Designing a minibinder against a CesT family chaperone

The binder covers a patch of the target where an acidic helix lies beside a partly hydrophobic sheet and an arginine-bearing loop. The target is a Tir chaperone protein (CesT) family member from Aureimonas.

Target sequence: MTLSTASRDTIAAFAAQLGLPLPASPDGSYSFAFRQSGLVTFTAAEGSERVVMSLARNVQLGDAGEERLLQMAGPDPTTGQFLHTGVTRDGSALLAVSLDEGFDLPTVESGLQRLLAAGRALG

Starting binder, 86 residues: MLKVEFENISKEDKEIFKDFIKELEEDEEELEEEEDEKKIIKILLKWLRKGLKLYKKLPDNVRIWISFIRKGGPGEPVKIIFEPKN

Here is the predicted structure of the unmutated complex.
Amino acid sequence: MTLSTASRDTIAAFAAQLGLPLPASPDGSYSFAFRQSGLVTFTAAEGSERVVMSLARNVQLGDAGEERLLQMAGPDPTTGQFLHTGVTRDGSALLAVSLDEGFDLPTVESGLQRLLAAGRALG
Amino acid sequence: MLKVEFENISKEDKEIFKDFIKELEEDEEELEEEEDEKKIIKILLKWLRKGLKLYKKLPDNVRIWISFIRKGGPGEPVKIIFEPKN
Repeated sequence: MTLSTASRDTIAAFAAQLGLPLPASPDGSYSFAFRQSGLVTFTAAEGSERVVMSLARNVQLGDAGEERLLQMAGPDPTTGQFLHTGVTRDGSALLAVSLDEGFDLPTVESGLQRLLAAGRALG
Repeated sequence: MLKVEFENISKEDKEIFKDFIKELEEDEEELEEEEDEKKIIKILLKWLRKGLKLYKKLPDNVRIWISFIRKGGPGEPVKIIFEPKN
């Protein structure tokens, strides 16, 4: 699956705003490393109808951390934006939001703030 | 409604998940009626922990999304995601 041209253009604008290169991965995803926050990745999902924006934190999860991670999943009580949760292969915390096709730059920025806030709440 | 999606996985490697997927389907029936958040979280913890152990047996570029939504629930499903680090 690959990202649409419109999605790539918006992600490129996001990268440009931050002064970052637009690194292409072989699987068609785009990843951006943030020193204190972790790895942000944009991935095509659902046959390219949706884009998943994820944050992988380099945090060690214990039993309580896994419970907190799963409790965080769901709609934001204030904004309604849905937070998804998971783990990377090495067991690091993974947080994600879905972006509907046609998303714009303010939507990316809002999703990033949601992910960063959730990441801080993990500890 | 339960949905398990795989990316970058062979048919052979999907078989590693076969019994786990059946367990998810059985648990989904319980989750449809469960209102106690603590019990819901215990089931999801089981999914996360068993899923991760099986995920580590797969090639390192596989992605898995486990999603469910109750009938009449919100439009977006709750997901548990297994993803490569890189």

Nothing here is measured in a laboratory: the structures and the verdict on each change are computed predictions. All substitutions are in the binder, and each design is built from and compared with the best so far, called the reference.

What do p.Leu45Arg in helix 2 and p.Ile69Thr in strand 2 do? Result: predicted binding is essentially unchanged. Leu45 lies against target Glu66, Glu67 and Leu70. Arginine keeps Leu70 and forms salt bridges to target Asp63 and Glu66, perhaps trading packing for charge pairing. Position 69 stays off the interface.

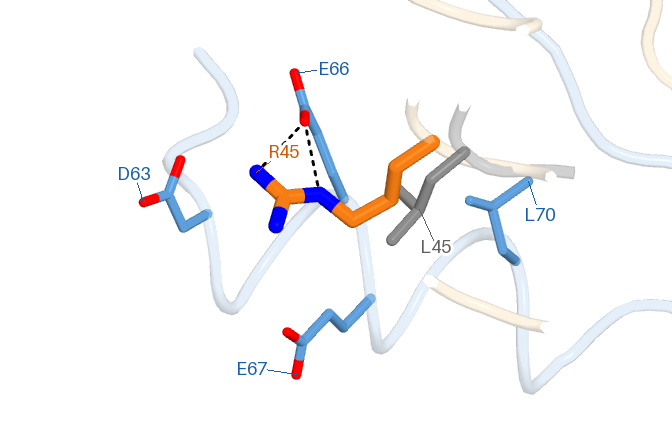
p.Leu45Arg near target Asp63, Glu66, Glu67 and Leu70, with the old side chain gray, the new one orange and target residues blue. In every panel, a dashed line is a polar contact in that particular model; the discussion ignores those that don't recur across predictions.

How do p.Tyr55Ala and p.Lys56His in helix 2 fare with p.Arg63Ala in strand 2? Result: the design ranks worse. The original residues at 55 and 56 hold target Arg89 through their backbones, and binder Arg63 pairs with target Asp27. The new complex cannot be placed reliably, so the cause is uncertain.

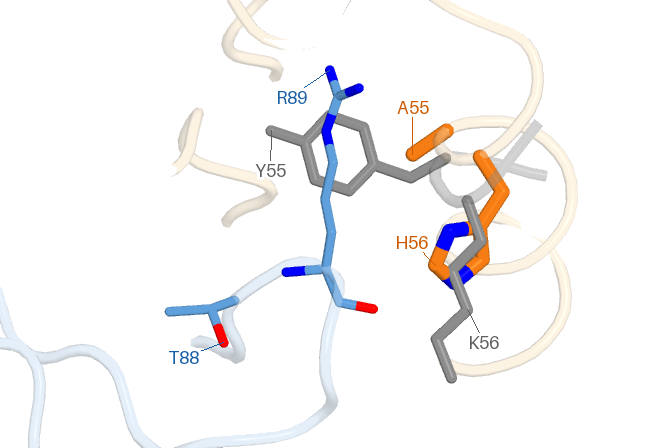
p.Tyr55Ala and p.Lys56His near target Thr88 and Arg89.

What follows from the loop substitutions p.Glu76Gly and p.Glu83Asn? Result: the design scores level with the reference. Glycine gives up a salt bridge to target Arg50, which therefore seems dispensable. Asn83 keeps the backbone hydrogen bonds to target Val87 and Arg89, which need no particular side chain.

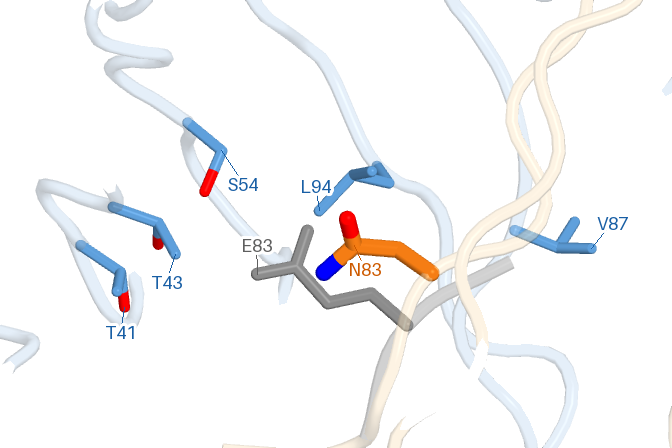
p.Glu83Asn near target Val87 and Leu94.

What about p.Glu7Asp in strand 1, with p.Leu45His and p.Leu48Phe in helix 2? Result: the ranking holds steady. Asp7 lets go of target Met1, while His45 hydrogen-bonds to target Glu66 and Glu67. Phe48 covers the same target residues as leucine, Glu66, Leu70 and Val87, suggesting room for a ring.

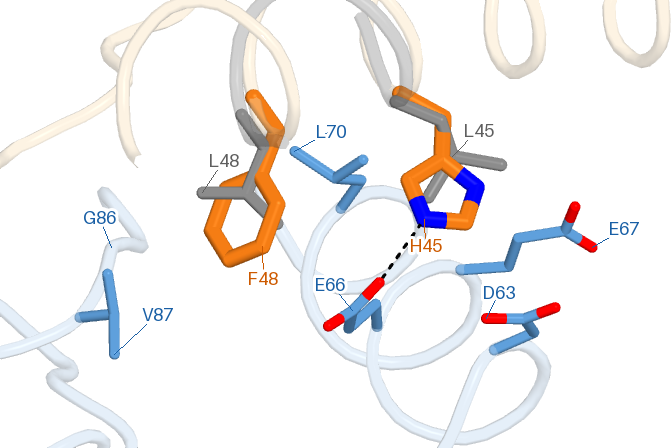
p.Leu45His and p.Leu48Phe near target Glu66, Glu67, Leu70 and Val87.

What happens with p.Ile41Phe in helix 2, p.Arg63Val and p.Glu76Met? Result: the design scores far below the reference. Ile41 normally rests on target Glu67, Leu70 and Gln71, and the other substitutions remove salt-bridging side chains. No trustworthy arrangement emerges, though the earlier tolerance of Gly76 points toward positions 41 or 63.

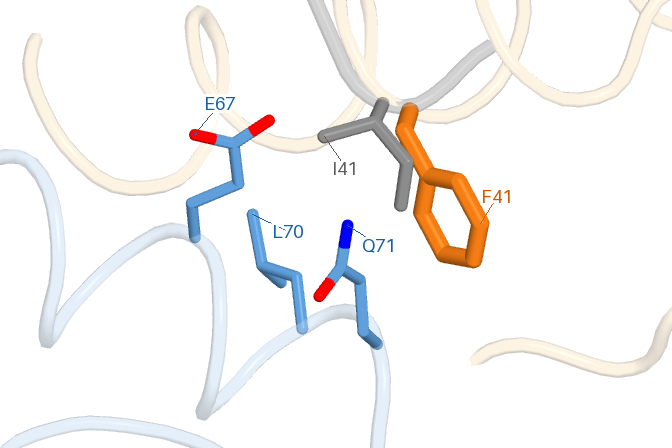
p.Ile41Phe near target Glu67, Leu70 and Gln71.

How does p.Leu45Arg fare beside p.Ile80Val in strand 3? Result: predicted binding is about the same. Arg45 again pairs with target Asp63 and Glu66. The shorter Val80 only grazes target Leu70, while binder Ile81 gains contact with target His84 and Thr85, possibly compensating.

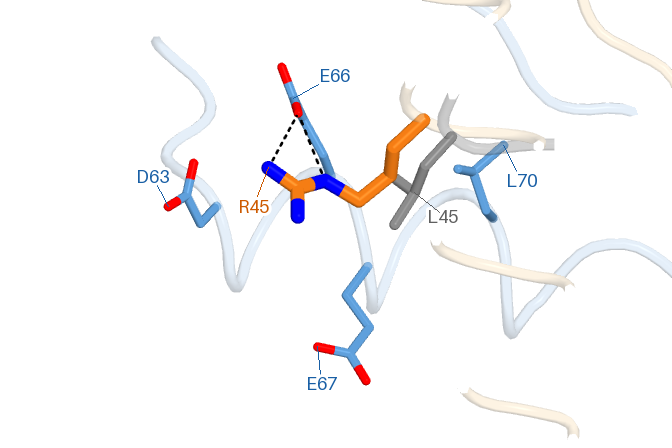
p.Leu45Arg near target Asp63, Glu66, Glu67 and Leu70.

And p.Leu45Arg with p.Glu7Lys and, in strand 3, p.Pro77Trp? Result: predicted binding is improved, and all three enter the reference. Lys7 hydrogen-bonds to the backbone of target Met1 and reaches target Asp27 and Thr43, while Trp77 only brushes target Phe82. Binder Glu5 gains a salt bridge to target Arg50, and binder Arg63 bonds to target Ser29 and Thr43. Arg45 makes the same bridges that brought no gain before, so it probably does not act alone.

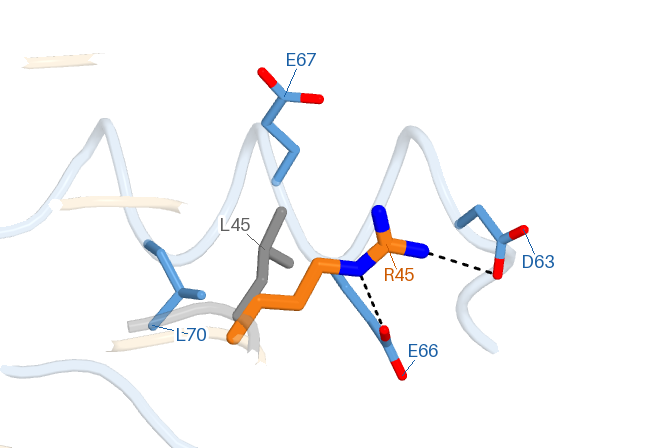
p.Leu45Arg beside target Asp63, Glu66, Glu67 and Leu70.

What do p.Glu5Trp in strand 1 and p.Arg45Lys do? Result: the design ranks alongside the reference. Trp5 exchanges the bridge to target Arg50 for packing on target Ala45 and Glu46. Lys45 pairs with target Asp63 and Glu67, so either positive side chain appears to suit this acidic helix.

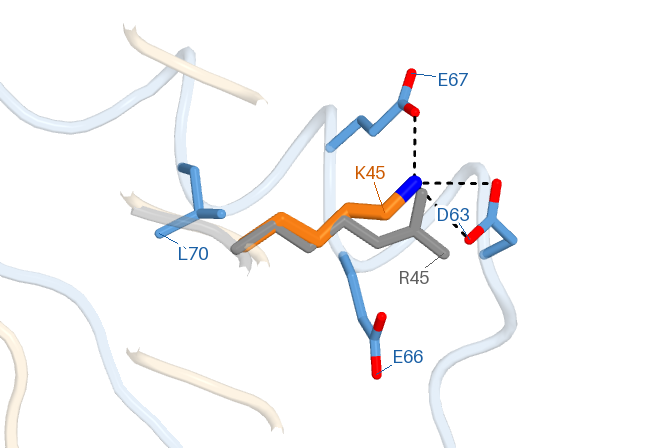
p.Arg45Lys near target Asp63, Glu66, Glu67 and Leu70.

What comes of p.Lys7Glu, p.Ile69Thr and, in strand 3, p.Ile81Ala? Result: predicted binding is reduced. Glu7 loses its hold on the target, and position 69 remains out of contact. Ala81 loses isoleucine's packing on target Leu94 and its backbone pairing with target Thr85 and Val87. The effects cannot be separated.

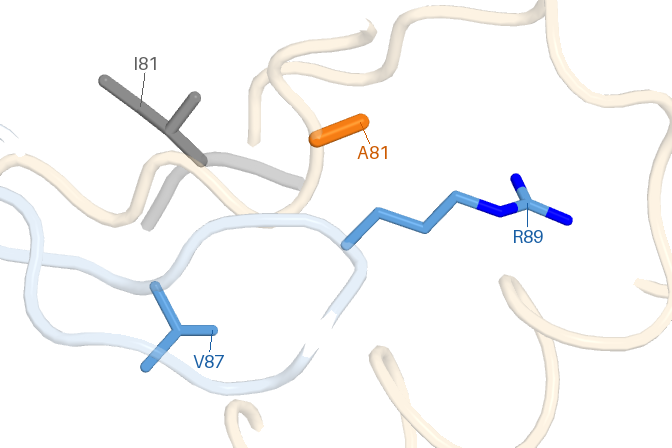
p.Ile81Ala near target Val87 and Arg89, with the old binder laid onto the new pose.

How do p.Leu48Ser, p.Lys56Arg and p.Arg63Tyr fare? Result: they are predicted to destabilize the complex. Small, polar Ser48 no longer covers target Val87, and Tyr63 offers target Asp27 a hydrogen bond in place of a salt bridge. Either loss could outweigh the bond Arg56 adds to the backbone of target Arg89.

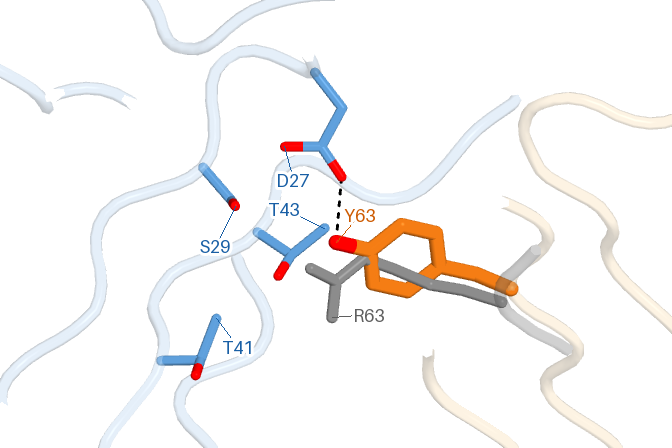
p.Arg63Tyr near target Asp27, Ser29, Thr41 and Thr43.

What about p.Phe6Asp in strand 1, p.Arg63Asn and p.Phe82Leu in strand 3? Result: the design ranks far worse. In the reference, Phe6 hardly meets the target, Arg63 bonds to target Asp27, Ser29 and Thr43, and Phe82 rests on target Val87. The new placement is too uncertain to interpret, but a charge replacing Phe6 might disturb the binder's own fold.

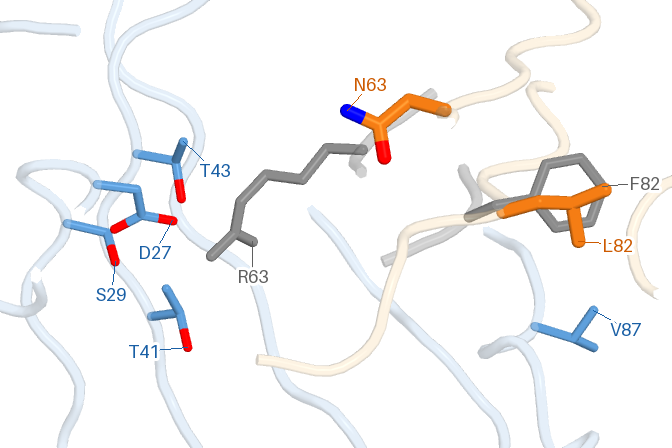
p.Arg63Asn and p.Phe82Leu near target Asp27, Ser29, Thr43 and Val87.

What follows when p.Lys7Glu accompanies the loop substitution p.Gly75Met? Result: the design scores above the reference and replaces it. Where glycine made no lasting contact, methionine lies on target Leu70 and Gln71, plausibly adding hydrophobic cover. Glu7 leaves target Met1 to bond with the backbone of target Glu46, despite their like charges. The binder also shifts, and its Arg63 leaves target Asp27 for Val52, so the credit is hard to assign.

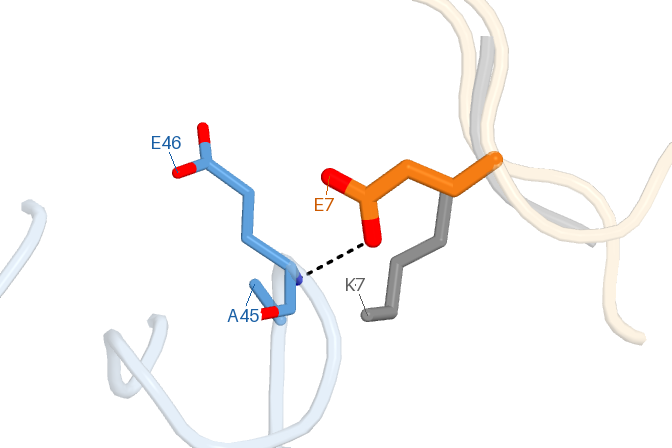
p.Lys7Glu near target Ala45 and Glu46, with the old binder laid onto the new pose.

What do p.Ile41Met and p.Arg63Ile do? Result: predicted binding is reduced. Met41 keeps target Glu67 and Gln71 and adds Leu70, but Ile63 loses target Val52 and only skims Thr43. A short, branched side chain may lack arginine's reach across the sheet.

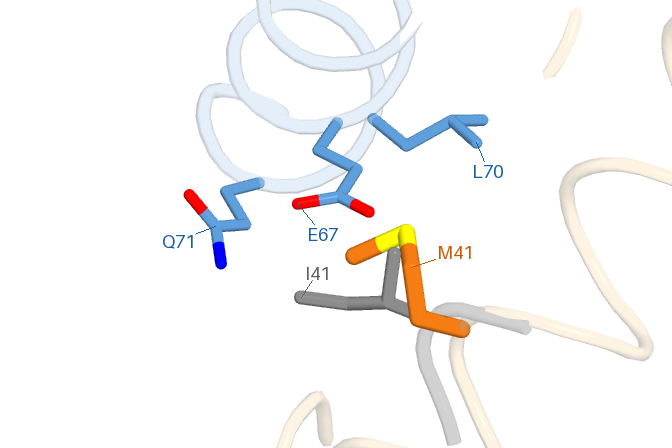
p.Ile41Met near target Glu67, Leu70 and Gln71.

How do p.Tyr55Phe and p.Ile81Phe compare? Result: the design falls far below the reference. Phe55 preserves tyrosine's contacts with target Arg89. Phe81 packs on target Leu94 and Ala96 instead of His84, Thr85 and Leu94, and binder Arg63 loses target Val52. The ring may crowd the sheet, although the missing tyrosine hydroxyl could also matter.

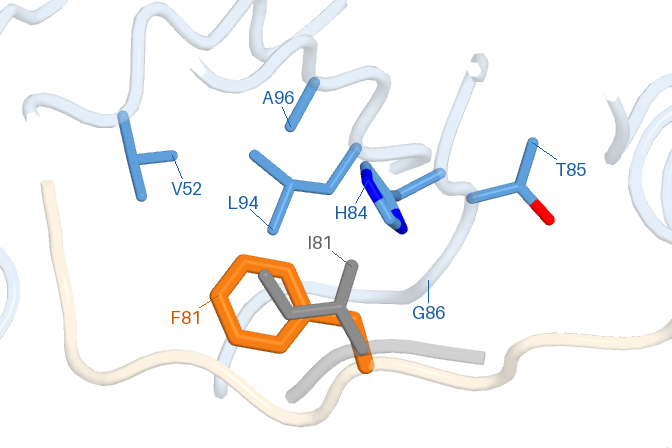
p.Ile81Phe near target His84, Thr85, Leu94 and Ala96.

What happens with p.Leu52Glu in helix 2, p.Asp60Gly in a loop and p.Arg63Ser? Result: predicted binding is greatly reduced. Glu52 keeps target Val87 but loses Arg89, which Gly60 also scarcely reaches. Ser63 drops out of the interface. Thinner packing at both the target's loop and its sheet may explain the decline.

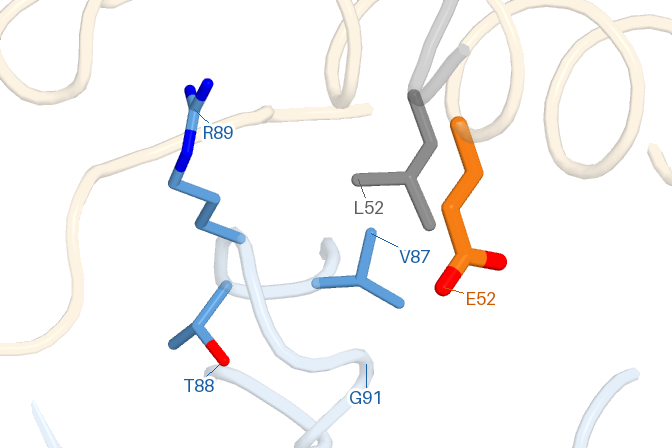
p.Leu52Glu near target Val87, Thr88, Arg89 and Gly91.

What about p.Ile80Leu and p.Phe82Arg, both in strand 3? Result: they are predicted to destabilize the complex severely. The binder moves, with Leu80 meeting target Val87 instead of Leu70, and Arg82 abandoning Val87 to pair with target Asp27. That salt bridge seems a poor exchange for the original hydrophobic fit.

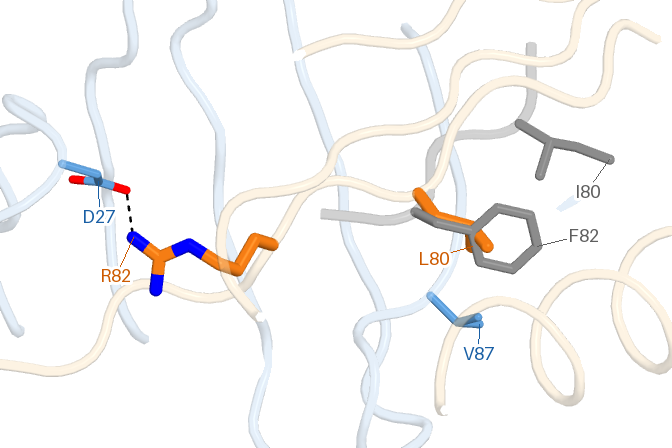
p.Ile80Leu and p.Phe82Arg near target Asp27 and Val87, with the old binder laid onto the new pose.

How do p.Leu52Phe and p.Asp60Gln fare? Result: predicted binding is effectively unchanged. Phe52 retains target Val87 and Arg89 and extends to Gly91, while Gln60 rests on Arg89 as aspartate does. A negative charge at 60 appears unnecessary.

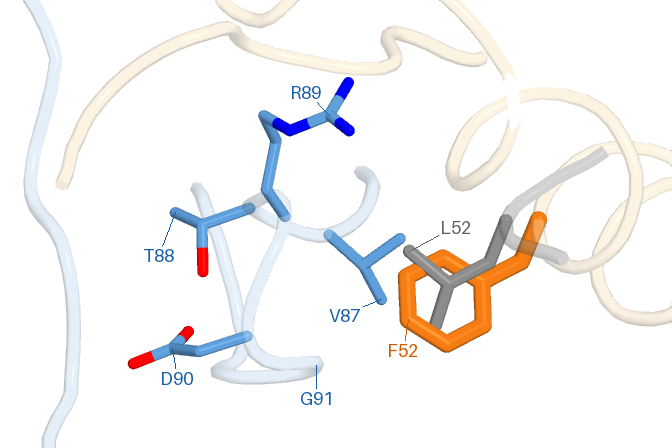
p.Leu52Phe near target Val87, Arg89 and Gly91.

What comes of p.Leu52Tyr, p.Tyr55Trp and p.Arg63Gln? Result: the design ranks worse. Tyr52 adds hydrogen bonds to the backbone of target Arg89 and Gly91, and Trp55 spreads onto target Thr88. However, Gln63 disengages and binder Pro59 loses its bond to Arg89, which may outweigh those additions.

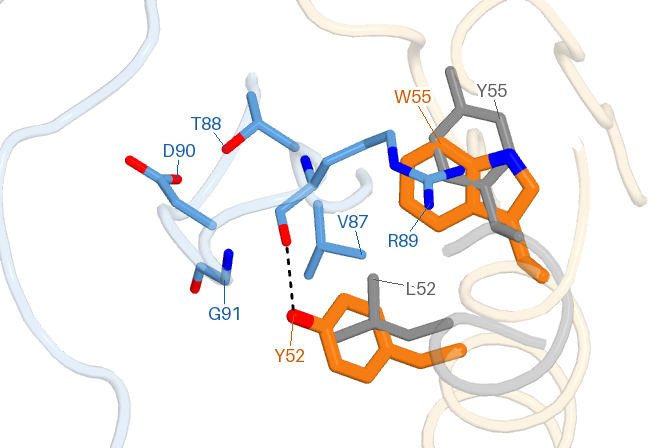
p.Leu52Tyr and p.Tyr55Trp near target Thr88, Arg89 and Gly91.

What do p.Leu52Gln, the loop substitution p.Lys71Pro and p.Ile81Ala do? Result: the design scores far above the reference and takes its place. Gln52 keeps target Val87 and hydrogen-bonds to the backbone of target Arg89, which glutamate at this position does not do. Pro71, like lysine, stays off the target but may stiffen its loop. Ala81 sheds side-chain packing yet remains paired with the backbone of target Thr85. Alanine here also appears in a design that ranks worse, so its value may depend on context.

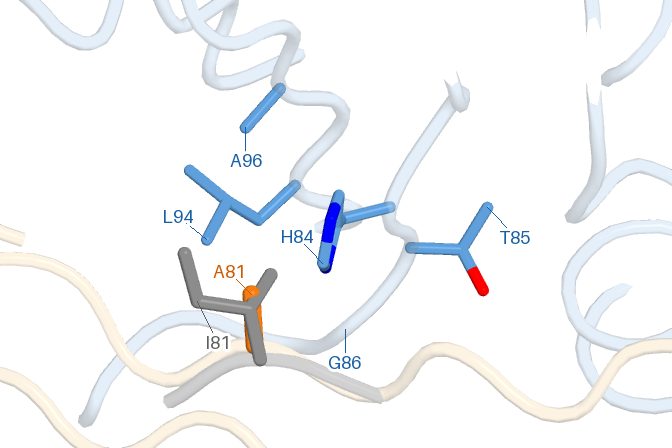
p.Ile81Ala near target His84, Thr85, Leu94 and Ala96.

This is the best design overall, ranking far better than the start with a confidently predicted interface. It carries p.Leu45Arg, p.Leu52Gln, p.Lys71Pro, p.Gly75Met, p.Pro77Trp and p.Ile81Ala.

Final sequence: MLKVEFENISKEDKEIFKDFIKELEEDEEELEEEEDEKKIIKILRKWLRKGQKLYKKLPDNVRIWISFIRPGGPMEWVKIAFEPKN

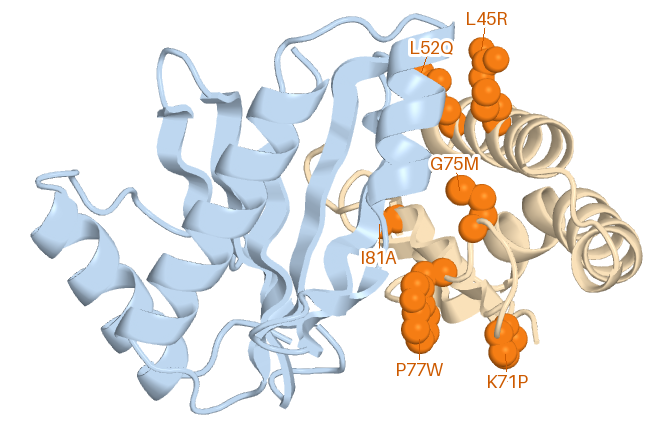
The whole final complex, target pale blue and binder pale orange, with side chains that differ from the start as orange spheres.

What does this target want? Along its helix, the predictions favor binder arginines at 45 and 49 facing target Asp63 and Glu66, although 45 tolerates other residues. They also favor hydrophobic side chains at binder 41, 48, 75 and 80 over the patch around target Leu70, Gln71 and Val87. At the target's Arg89 loop, they favor binder Gln52 and Tyr55, with backbone bonds from 55, 58 and 59. On the target's sheet, they favor backbone pairing with Thr85, a small residue at binder 81 in the final setting, and arginine at binder 63: every design replacing it ranks worse, though always with other changes.

The predictions argue against a bulky ring at binder 81, serine at 48, glutamate at 52 and replacing binder Phe82, each seen only in combination. Added salt bridges and hydrogen bonds do not by themselves ensure better predicted binding.